# Reading the interface of a minibinder for ribosomal protein uL14

The target is the archaeal large ribosomal subunit protein uL14.

Target sequence: MKALSIKQGRGLTRLSMCTCADNSGAKEVYIISVFGHRTRKRMSPKAGIGDLVNVVVKKGKPEMRKKIERAVIIRSRMGLRRANGLTVKFEDNAVVLVDDKGVPKATEIKGYVAKEVGERFPKILGLAAQIV

Starting binder sequence: SAEYRRQMAVIALRRGLESQSAEMLEEAEKIYGEEAVKAARKELVAEYMRRIRNGDIILTRDDAAMILHLAENVSDEEFDELEELIENQ

Predicted structure:
Amino acid sequence: MKALSIKQGRGLTRLSMCTCADNSGAKEVYIISVFGHRTRKRMSPKAGIGDLVNVVVKKGKPEMRKKIERAVIIRSRMGLRRANGLTVKFEDNAVVLVDDKGVPKATEIKGYVAKEVGERFPKILGLAAQIV
Amino acid sequence: SAEYRRQMAVIALRRGLESQSAEMLEEAEKIYGEEAVKAARKELVAEYMRRIRNGDIILTRDDAAMILHLAENVSDEEFDELEELIENQ
């Protein structure tokens, strides 16, 4: 996975609850795993903006509930630190659902998307109405 | 046999849970087939729910997440109960 140009705040862990910001039908999800390399087996994985995760759909359309989906974190309360020294923090933790190739499953994303998500998942940024 | 594949799927899924590895859980389906893994998932979820109810085990957040990963095929009522058991342990 390509390194981001910023220092992400990795504050989301297993069972962290996130809003699903797209129009897929999922509303709330749990993070159950984080894609990526961990250096120590006993440490819980942590995720931040731009990370790919597995989630379980907690709330949403009946056909989506309990389903395991792949998702990309687009907003987080811990946020990220940009090269100019400024920290960008969001009011919620949010994800969008993607397929195995990182392509969004939905057609629309609500709210802001951190622009750095596009460094790893450019098609997500293409659906964003609001980029920060 | 179908029973043998289910038993082997249970073993593989338990190893994936103990290793905290979503990849191992996904790989079990490829090896043993969707039907065997579906049955094994239900068996393991039921086992862990019993152990939590009885006070025989307390799951970490990481373990609980992996059990939720297995719970796709349980009823909505069982899923709600599992969430409540995890929250209240």
């Amino acid at each position: 996975m390509k390194a981001l140009s910023i220092k992400q705040g990795r504050g989301l862990t297993r069972l962290s609850m996130c809003t699903c910001a797209d129009n897929s039908g999922a509303k709330e999800v749990y993070i159950i795993s984080v894609f990526g390399h961990r250096t120590r087996k006993r440490m819980s994985p942590k995720a931040g903006i731009g990370d790919l995760v597995n989630v379980v759909v907690k709330k949403g359309k009946p056909e989506m509930r309990k389903k395991i989906e792949r998702a990309v974190i687009i907003r987080s309360r811990m946020g990220l630190r940009r090269a100019n020294g400024l920290t960008v923090k969001f009011e919620d933790n949010a994800v969008v659902l993607v397929d195995d190739k990182g392509v969004p499953k939905a057609t629309e994303i609500k709210g802001y998307v951190a622009k750095e998500v596009g460094e790893r998942f450019p098609k997500i940024l293409g659906l964003a109405a609001q980029i920060v | 046999s179908a029973e043998y594949r289910r038993q082997m799927a249970v073993i593989a899924l338990r190893r994936g849970l103990e290793s905290q590895s979503a990849e191992m859980l996904e790989e079990a389906e490829k090896i043993y087939g969707e039907e065997a893994v579906k049955a094994a998932r239900k068996e393991l979820v039921a086992e862990y729910m019993r152990r939590i109810r009885n006070g025989d085990i307390i799951l970490t957040r990481d373990d609980a997440a992996m059990i939720l990963h297995l719970a796709e095929n349980v009823s909505d009522e069982e899923f709600d109960e599992l969430e409540e058991l995890i929250e209240n342990q």

All structures and binding outcomes here are computed predictions, and none has been checked by experiment.

## Helix 4 and the binder's loops

Problem: Is A71->V expected to increase the starting binder's affinity for the target?

Solution: No; a large decrease is expected. A71, on binder helix 4, only grazes target K66, and with valine the binder cannot be placed reliably. That slight contact does not explain the loss. The start remains the parent sequence, which is replaced only when a variant improves on it.

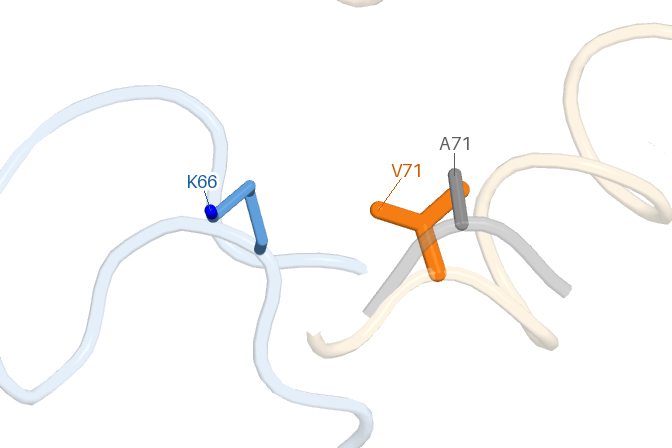
A71->V near target K66, overlaid on the parent's pose, with the old side chain gray, the new one orange and target residues blue. Throughout, dashed lines are the polar contacts of just the one model drawn; only those that persist from model to model count as bonds in the text.

Problem: Would the E72->G variant lose grip on the target?

Solution: Yes, its predicted grip loosens. Binder loop residue E72 rests against target K67, while the variant has no dependable pose. Glycine removes the side chain and may make the loop too flexible.

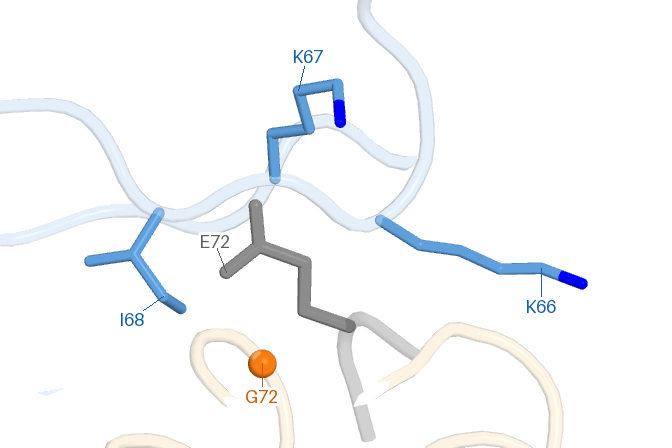
E72->G with target K66, K67 and I68.

Problem: Is binding lower or higher after Q20->Y and L68->E together?

Solution: Much lower, in the prediction. In the parent, Q20 hydrogen-bonds to target R14 and L68 lies against target Y30; the variant's placement is uncertain. Burying a charge at position 68 could be costly, but this pair does not isolate either change.

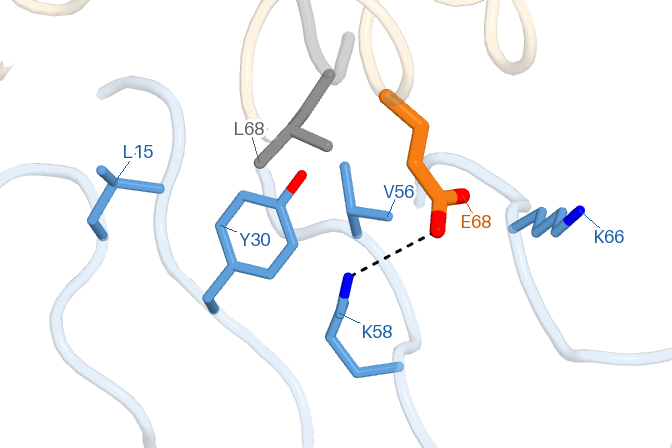
L68->E with target L15, Y30, V56, K58 and K66.

## The salt bridges

Problem: Should E83->R be expected to raise affinity?

Solution: No; a steep fall is expected. E83, on binder helix 5, packs and hydrogen-bonds with target Y30 and forms salt bridges with target K58 and R65. Arginine yields no convincing complex, probably because those positive neighbors repel it.

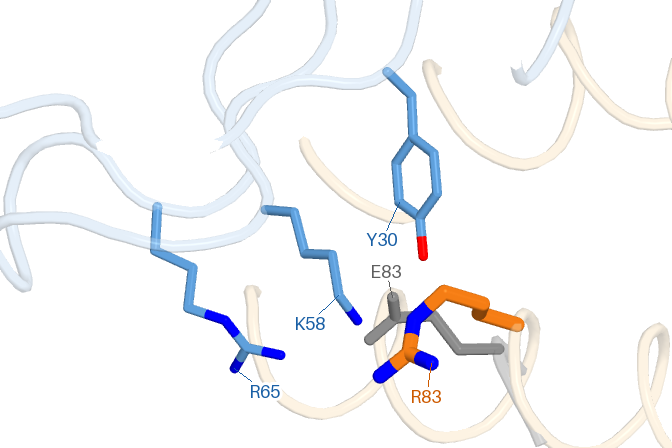
E83->R overlaid on the parent's pose, with target Y30, K58 and R65.

Problem: Would the binder lose grip with D62->E?

Solution: Yes, its modelled grip loosens greatly. Binder D62 lies against target R14, forms a salt bridge with it and hydrogen-bonds to target S44. Glutamate keeps the charge yet gives no reliable pose, suggesting that side-chain length matters.

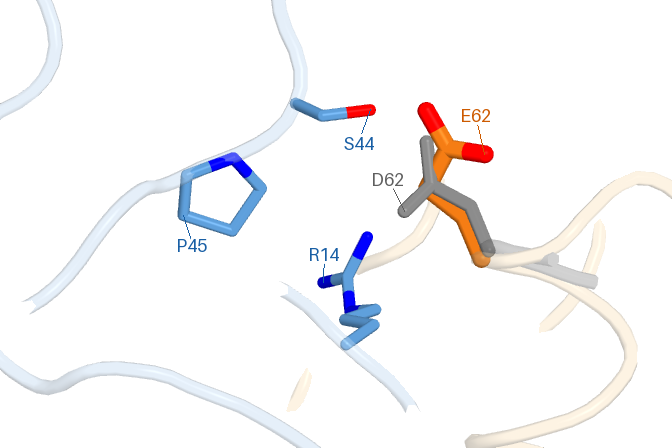
D62->E overlaid on the parent's pose, with target R14, S44 and P45.

## Packing along helices 4 and 5

Problem: Is binding lower or higher after A64->K?

Solution: Higher, as predicted. Binder A64 hardly reaches target L15, whereas lysine packs against it, probably through the hydrocarbon stretch of its side chain. Binder R61 also gains contact with target R14. The change joins the parent sequence.

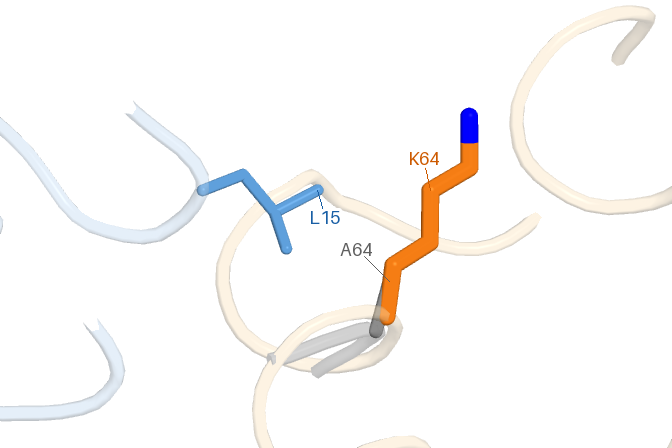
A64->K beside target L15.

Problem: Is A65->L expected to increase affinity?

Solution: No; a large decrease is expected. Binder A65 nestles among target R14, L15 and I32, and the leucine variant cannot be positioned with confidence. The space probably fits only a small side chain.

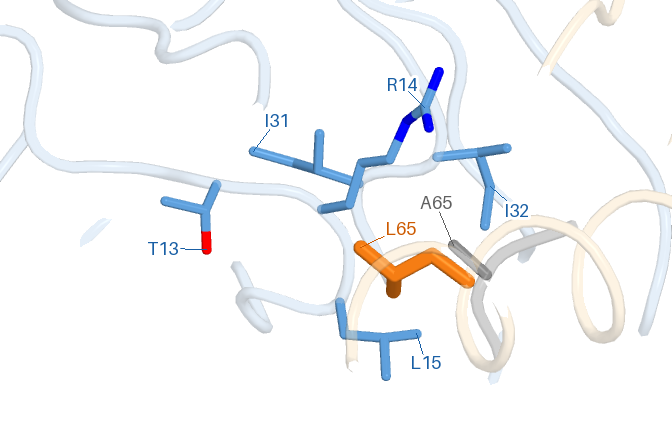
A65->L overlaid on the parent's pose, with target T13, R14, L15, I31 and I32.

Problem: If the F79->Q variant were made, would it lose grip?

Solution: Yes, a much looser grip is predicted. Binder F79 presses against target V56, R65 and K66, and glutamine leaves the pose uncertain. A smaller, polar group presumably cannot replace the ring's broad nonpolar surface.

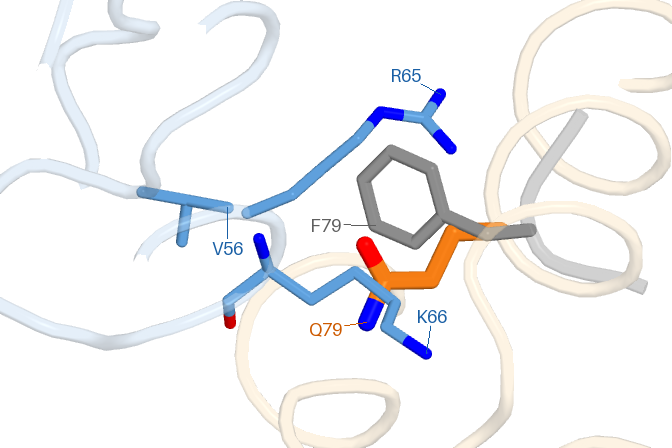
F79->Q overlaid on the parent's pose, with target V56, R65 and K66.

## Around target R14, K66 and K58

Problem: With K64 now in the parent sequence, is binding lower or higher after D62->E?

Solution: Predicted binding is lower. This time a pose emerges: glutamate keeps the packing with target R14 and the hydrogen bond to target S44, but loses the salt bridge. Its extra carbon likely puts the charge out of position.

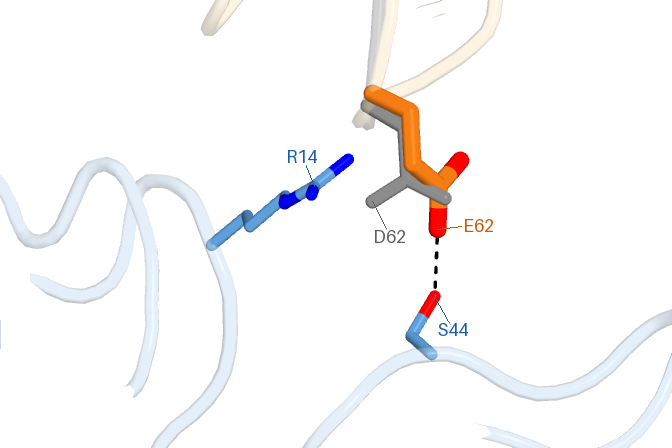
D62->E with target R14 and S44.

Problem: Are Q20->Y and A71->V together expected to increase affinity?

Solution: Yes, an increase is expected. Binder position 20 only brushes target R14 both before and after, while V71 now packs against target K66. Binder L68 gains contact with target I32 and V56, and binder F79 loses contact with V56.

Both changes are carried forward, and neither can be credited alone. Each appeared earlier in a much poorer variant lacking K64, so their effects seem to depend on the surrounding sequence.

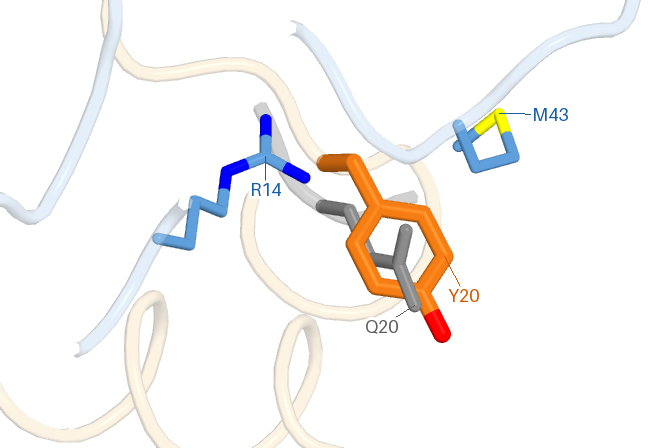
Q20->Y with target R14 and M43.

Problem: Would E83->I cost the binder grip?

Solution: No, its computed grip tightens. Isoleucine gives up the hydrogen bond and salt bridges but packs against target Y30 and K58. Binder E87 takes over a hydrogen bond to Y30 and a salt bridge with K58, and binder F79 regains target V56. Unlike arginine, isoleucine plausibly offers packing without repulsion. It enters the parent sequence.

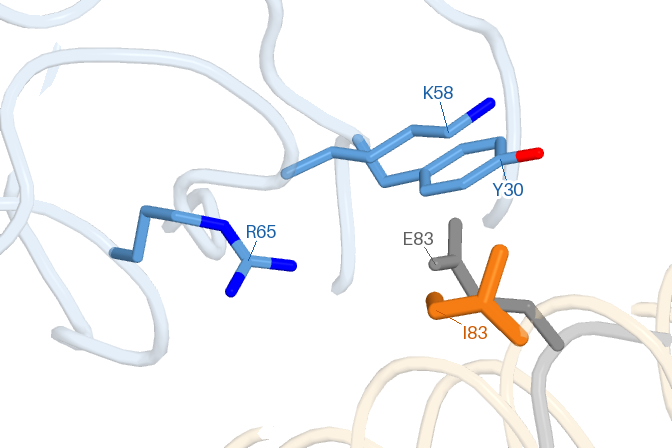
E83->I with target Y30, K58 and R65.

## The target's strands and neighboring loops

Problem: Is binding lower or higher after H69->M?

Solution: Lower, according to the prediction. Histidine and methionine both lean on target I32 from helix 4, so the contacts leave the difference unexplained.

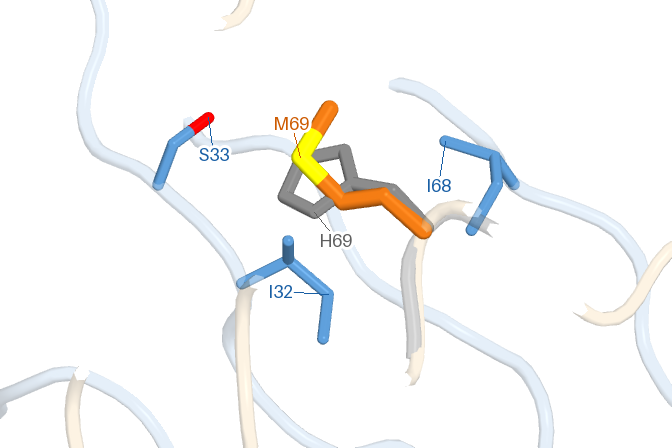
H69->M with target I32, S33 and I68.

Problem: Is higher affinity expected from F79->Y with D80->E?

Solution: No; a decrease is expected. Tyrosine adds a hydrogen bond to the backbone of target V57 but loses packing with target V56 and K58, and binder I83 leaves target Y30. Either acid at position 80 pairs with target R65. The lost packing may outweigh the new bond, though neither change is tested alone.

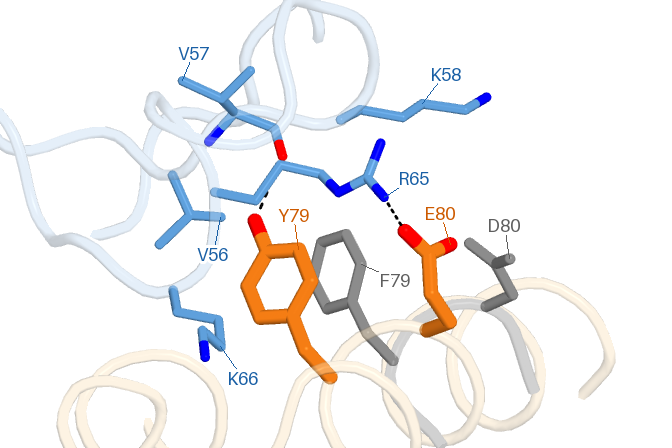
F79->Y and D80->E with target V56, V57, K58, R65 and K66.

Problem: Would the M66->N variant lose grip?

Solution: Yes, its predicted grip weakens sharply. Binder M66 only skims target R14 and I32, while asparagine hydrogen-bonds to R14. These contacts do not account for the loss; methionine may help support the binder's own fold.

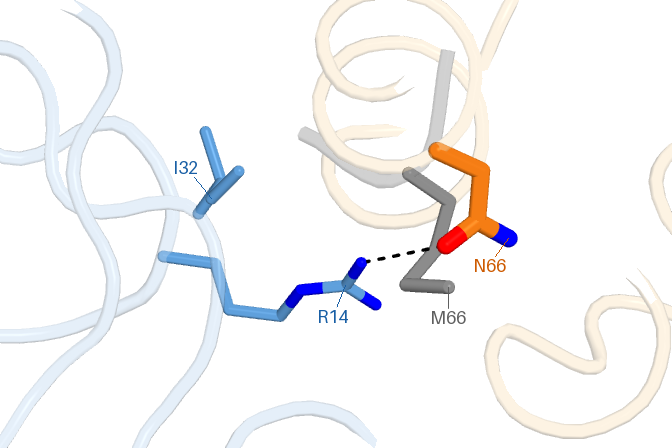
M66->N with target R14 and I32.

Problem: Is binding lower or higher after H69->F plus V74->L?

Solution: Neither; predicted binding is essentially the same. Phenylalanine keeps target I32 and also reaches target S33, N54 and I68, while binder A65 picks up target L15. Binder position 74 retains its hydrogen bond to target K66, which uses the binder's backbone. Neither change is kept.

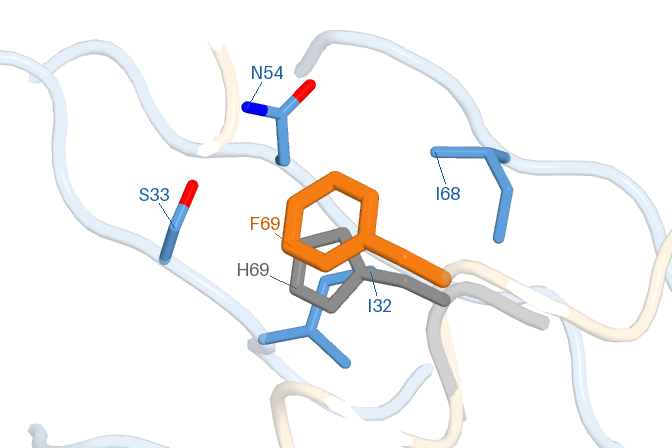
H69->F in the paired variant, with target I32, S33, N54 and I68.

Problem: Is H69->F alone expected to increase affinity?

Solution: No; no real change is expected. The same added contacts appear, so touching more of the target need not help. The comparison also suggests that V74->L is roughly neutral. The parent sequence keeps H69.

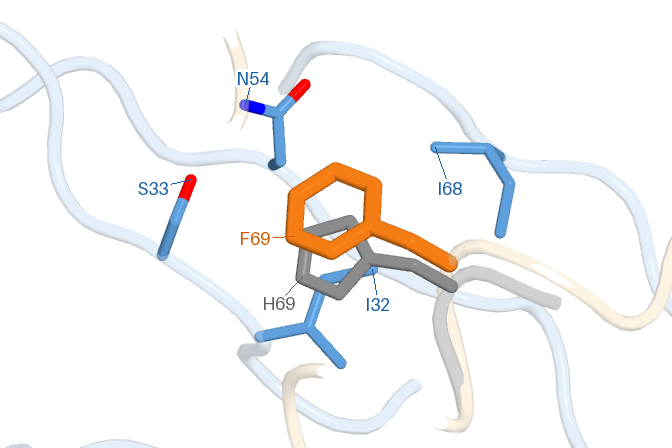
H69->F alone, with target I32, S33, N54 and I68.

## The edges of the interface

Problem: Would M66->L loosen the binder's grip?

Solution: Yes, a far looser grip is predicted. Leucine loses methionine's faint touch on target R14 and I32. Since polar and nonpolar replacements both fare badly, methionine's length or flexibility may be what matters.

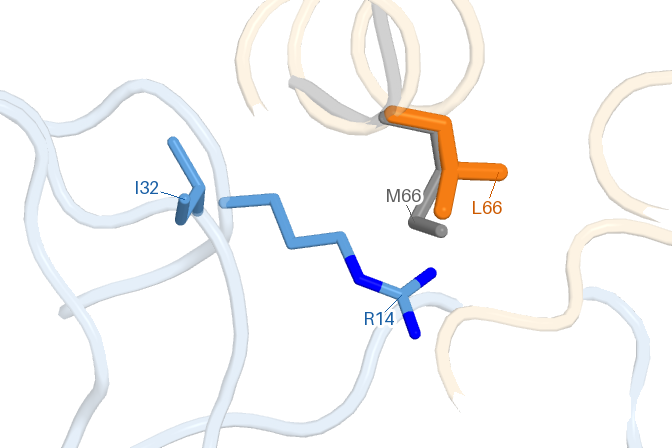
M66->L with target R14 and I32.

Problem: Is binding lower or higher after D76->S?

Solution: Neither; modelled binding holds about level. Binder D76 forms a salt bridge with target K66, whereas serine just brushes target R65 and K66. The bridge appears dispensable, but the change brings no gain and is not kept.

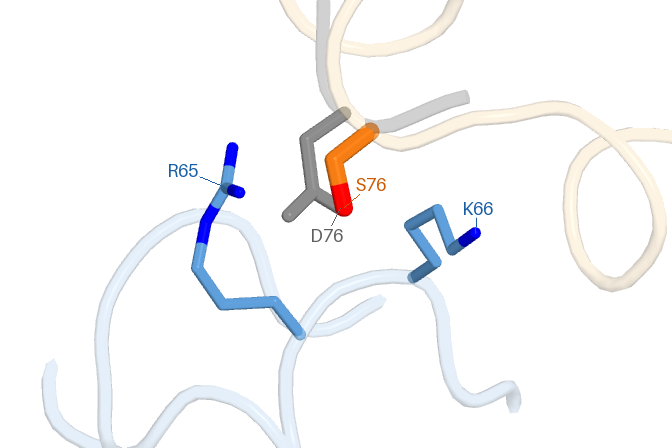
D76->S with target R65 and K66.

Problem: Is I86->Q expected to improve affinity?

Solution: No; a large drop is expected. Binder I86 lightly touches target L15, and glutamine makes no lasting target contact. So small a contact hardly explains the drop; isoleucine may help seat helix 5 within the binder.

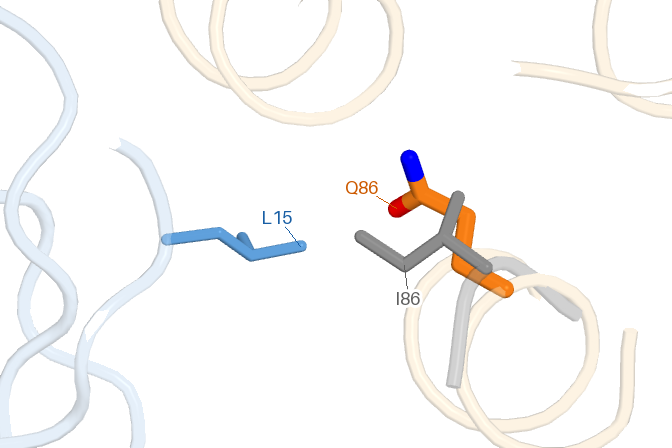
I86->Q near target L15.

## The interface as a whole

The best design carries Q20->Y, A64->K, A71->V and E83->I, and has a confidently predicted interface that ranks far above the start.

Final binder sequence: SAEYRRQMAVIALRRGLESYSAEMLEEAEKIYGEEAVKAARKELVAEYMRRIRNGDIILTRDDKAMILHLVENVSDEEFDELIELIENQ

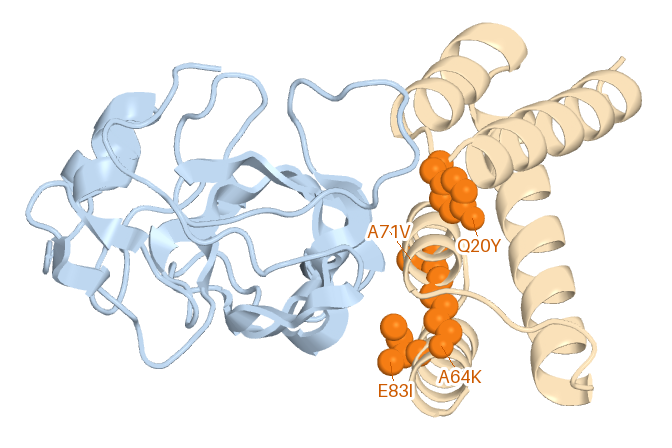
The final complex, with the target pale blue, the binder pale orange and side chains that differ from the start as orange spheres.

The predictions favor a binder that lays nonpolar surface from helices 4 and 5 across the target's strands. That means a small A65 against target R14 and I32, L68 over target Y30, I32 and V56, and the F79 ring among target V56, K58, R65 and K66. Binder K64, V71 and I83 extend the packing to target L15, K66 and Y30 respectively, while position 69 does equally well with histidine or phenylalanine.

Around this center, they favor acids facing the target's positive residues: the short D62 at target R14, with D80 at target R65 and E87 at target K58. The binder's loop adds a backbone hydrogen bond from position 74 to target K66.

They disfavor extra length at binder position 62, bulk at 65, methionine at 69, glycine at 72, glutamine at 79, arginine at 83 and possibly an acid at 68. They also favor keeping binder M66 and I86, however little these touch the target.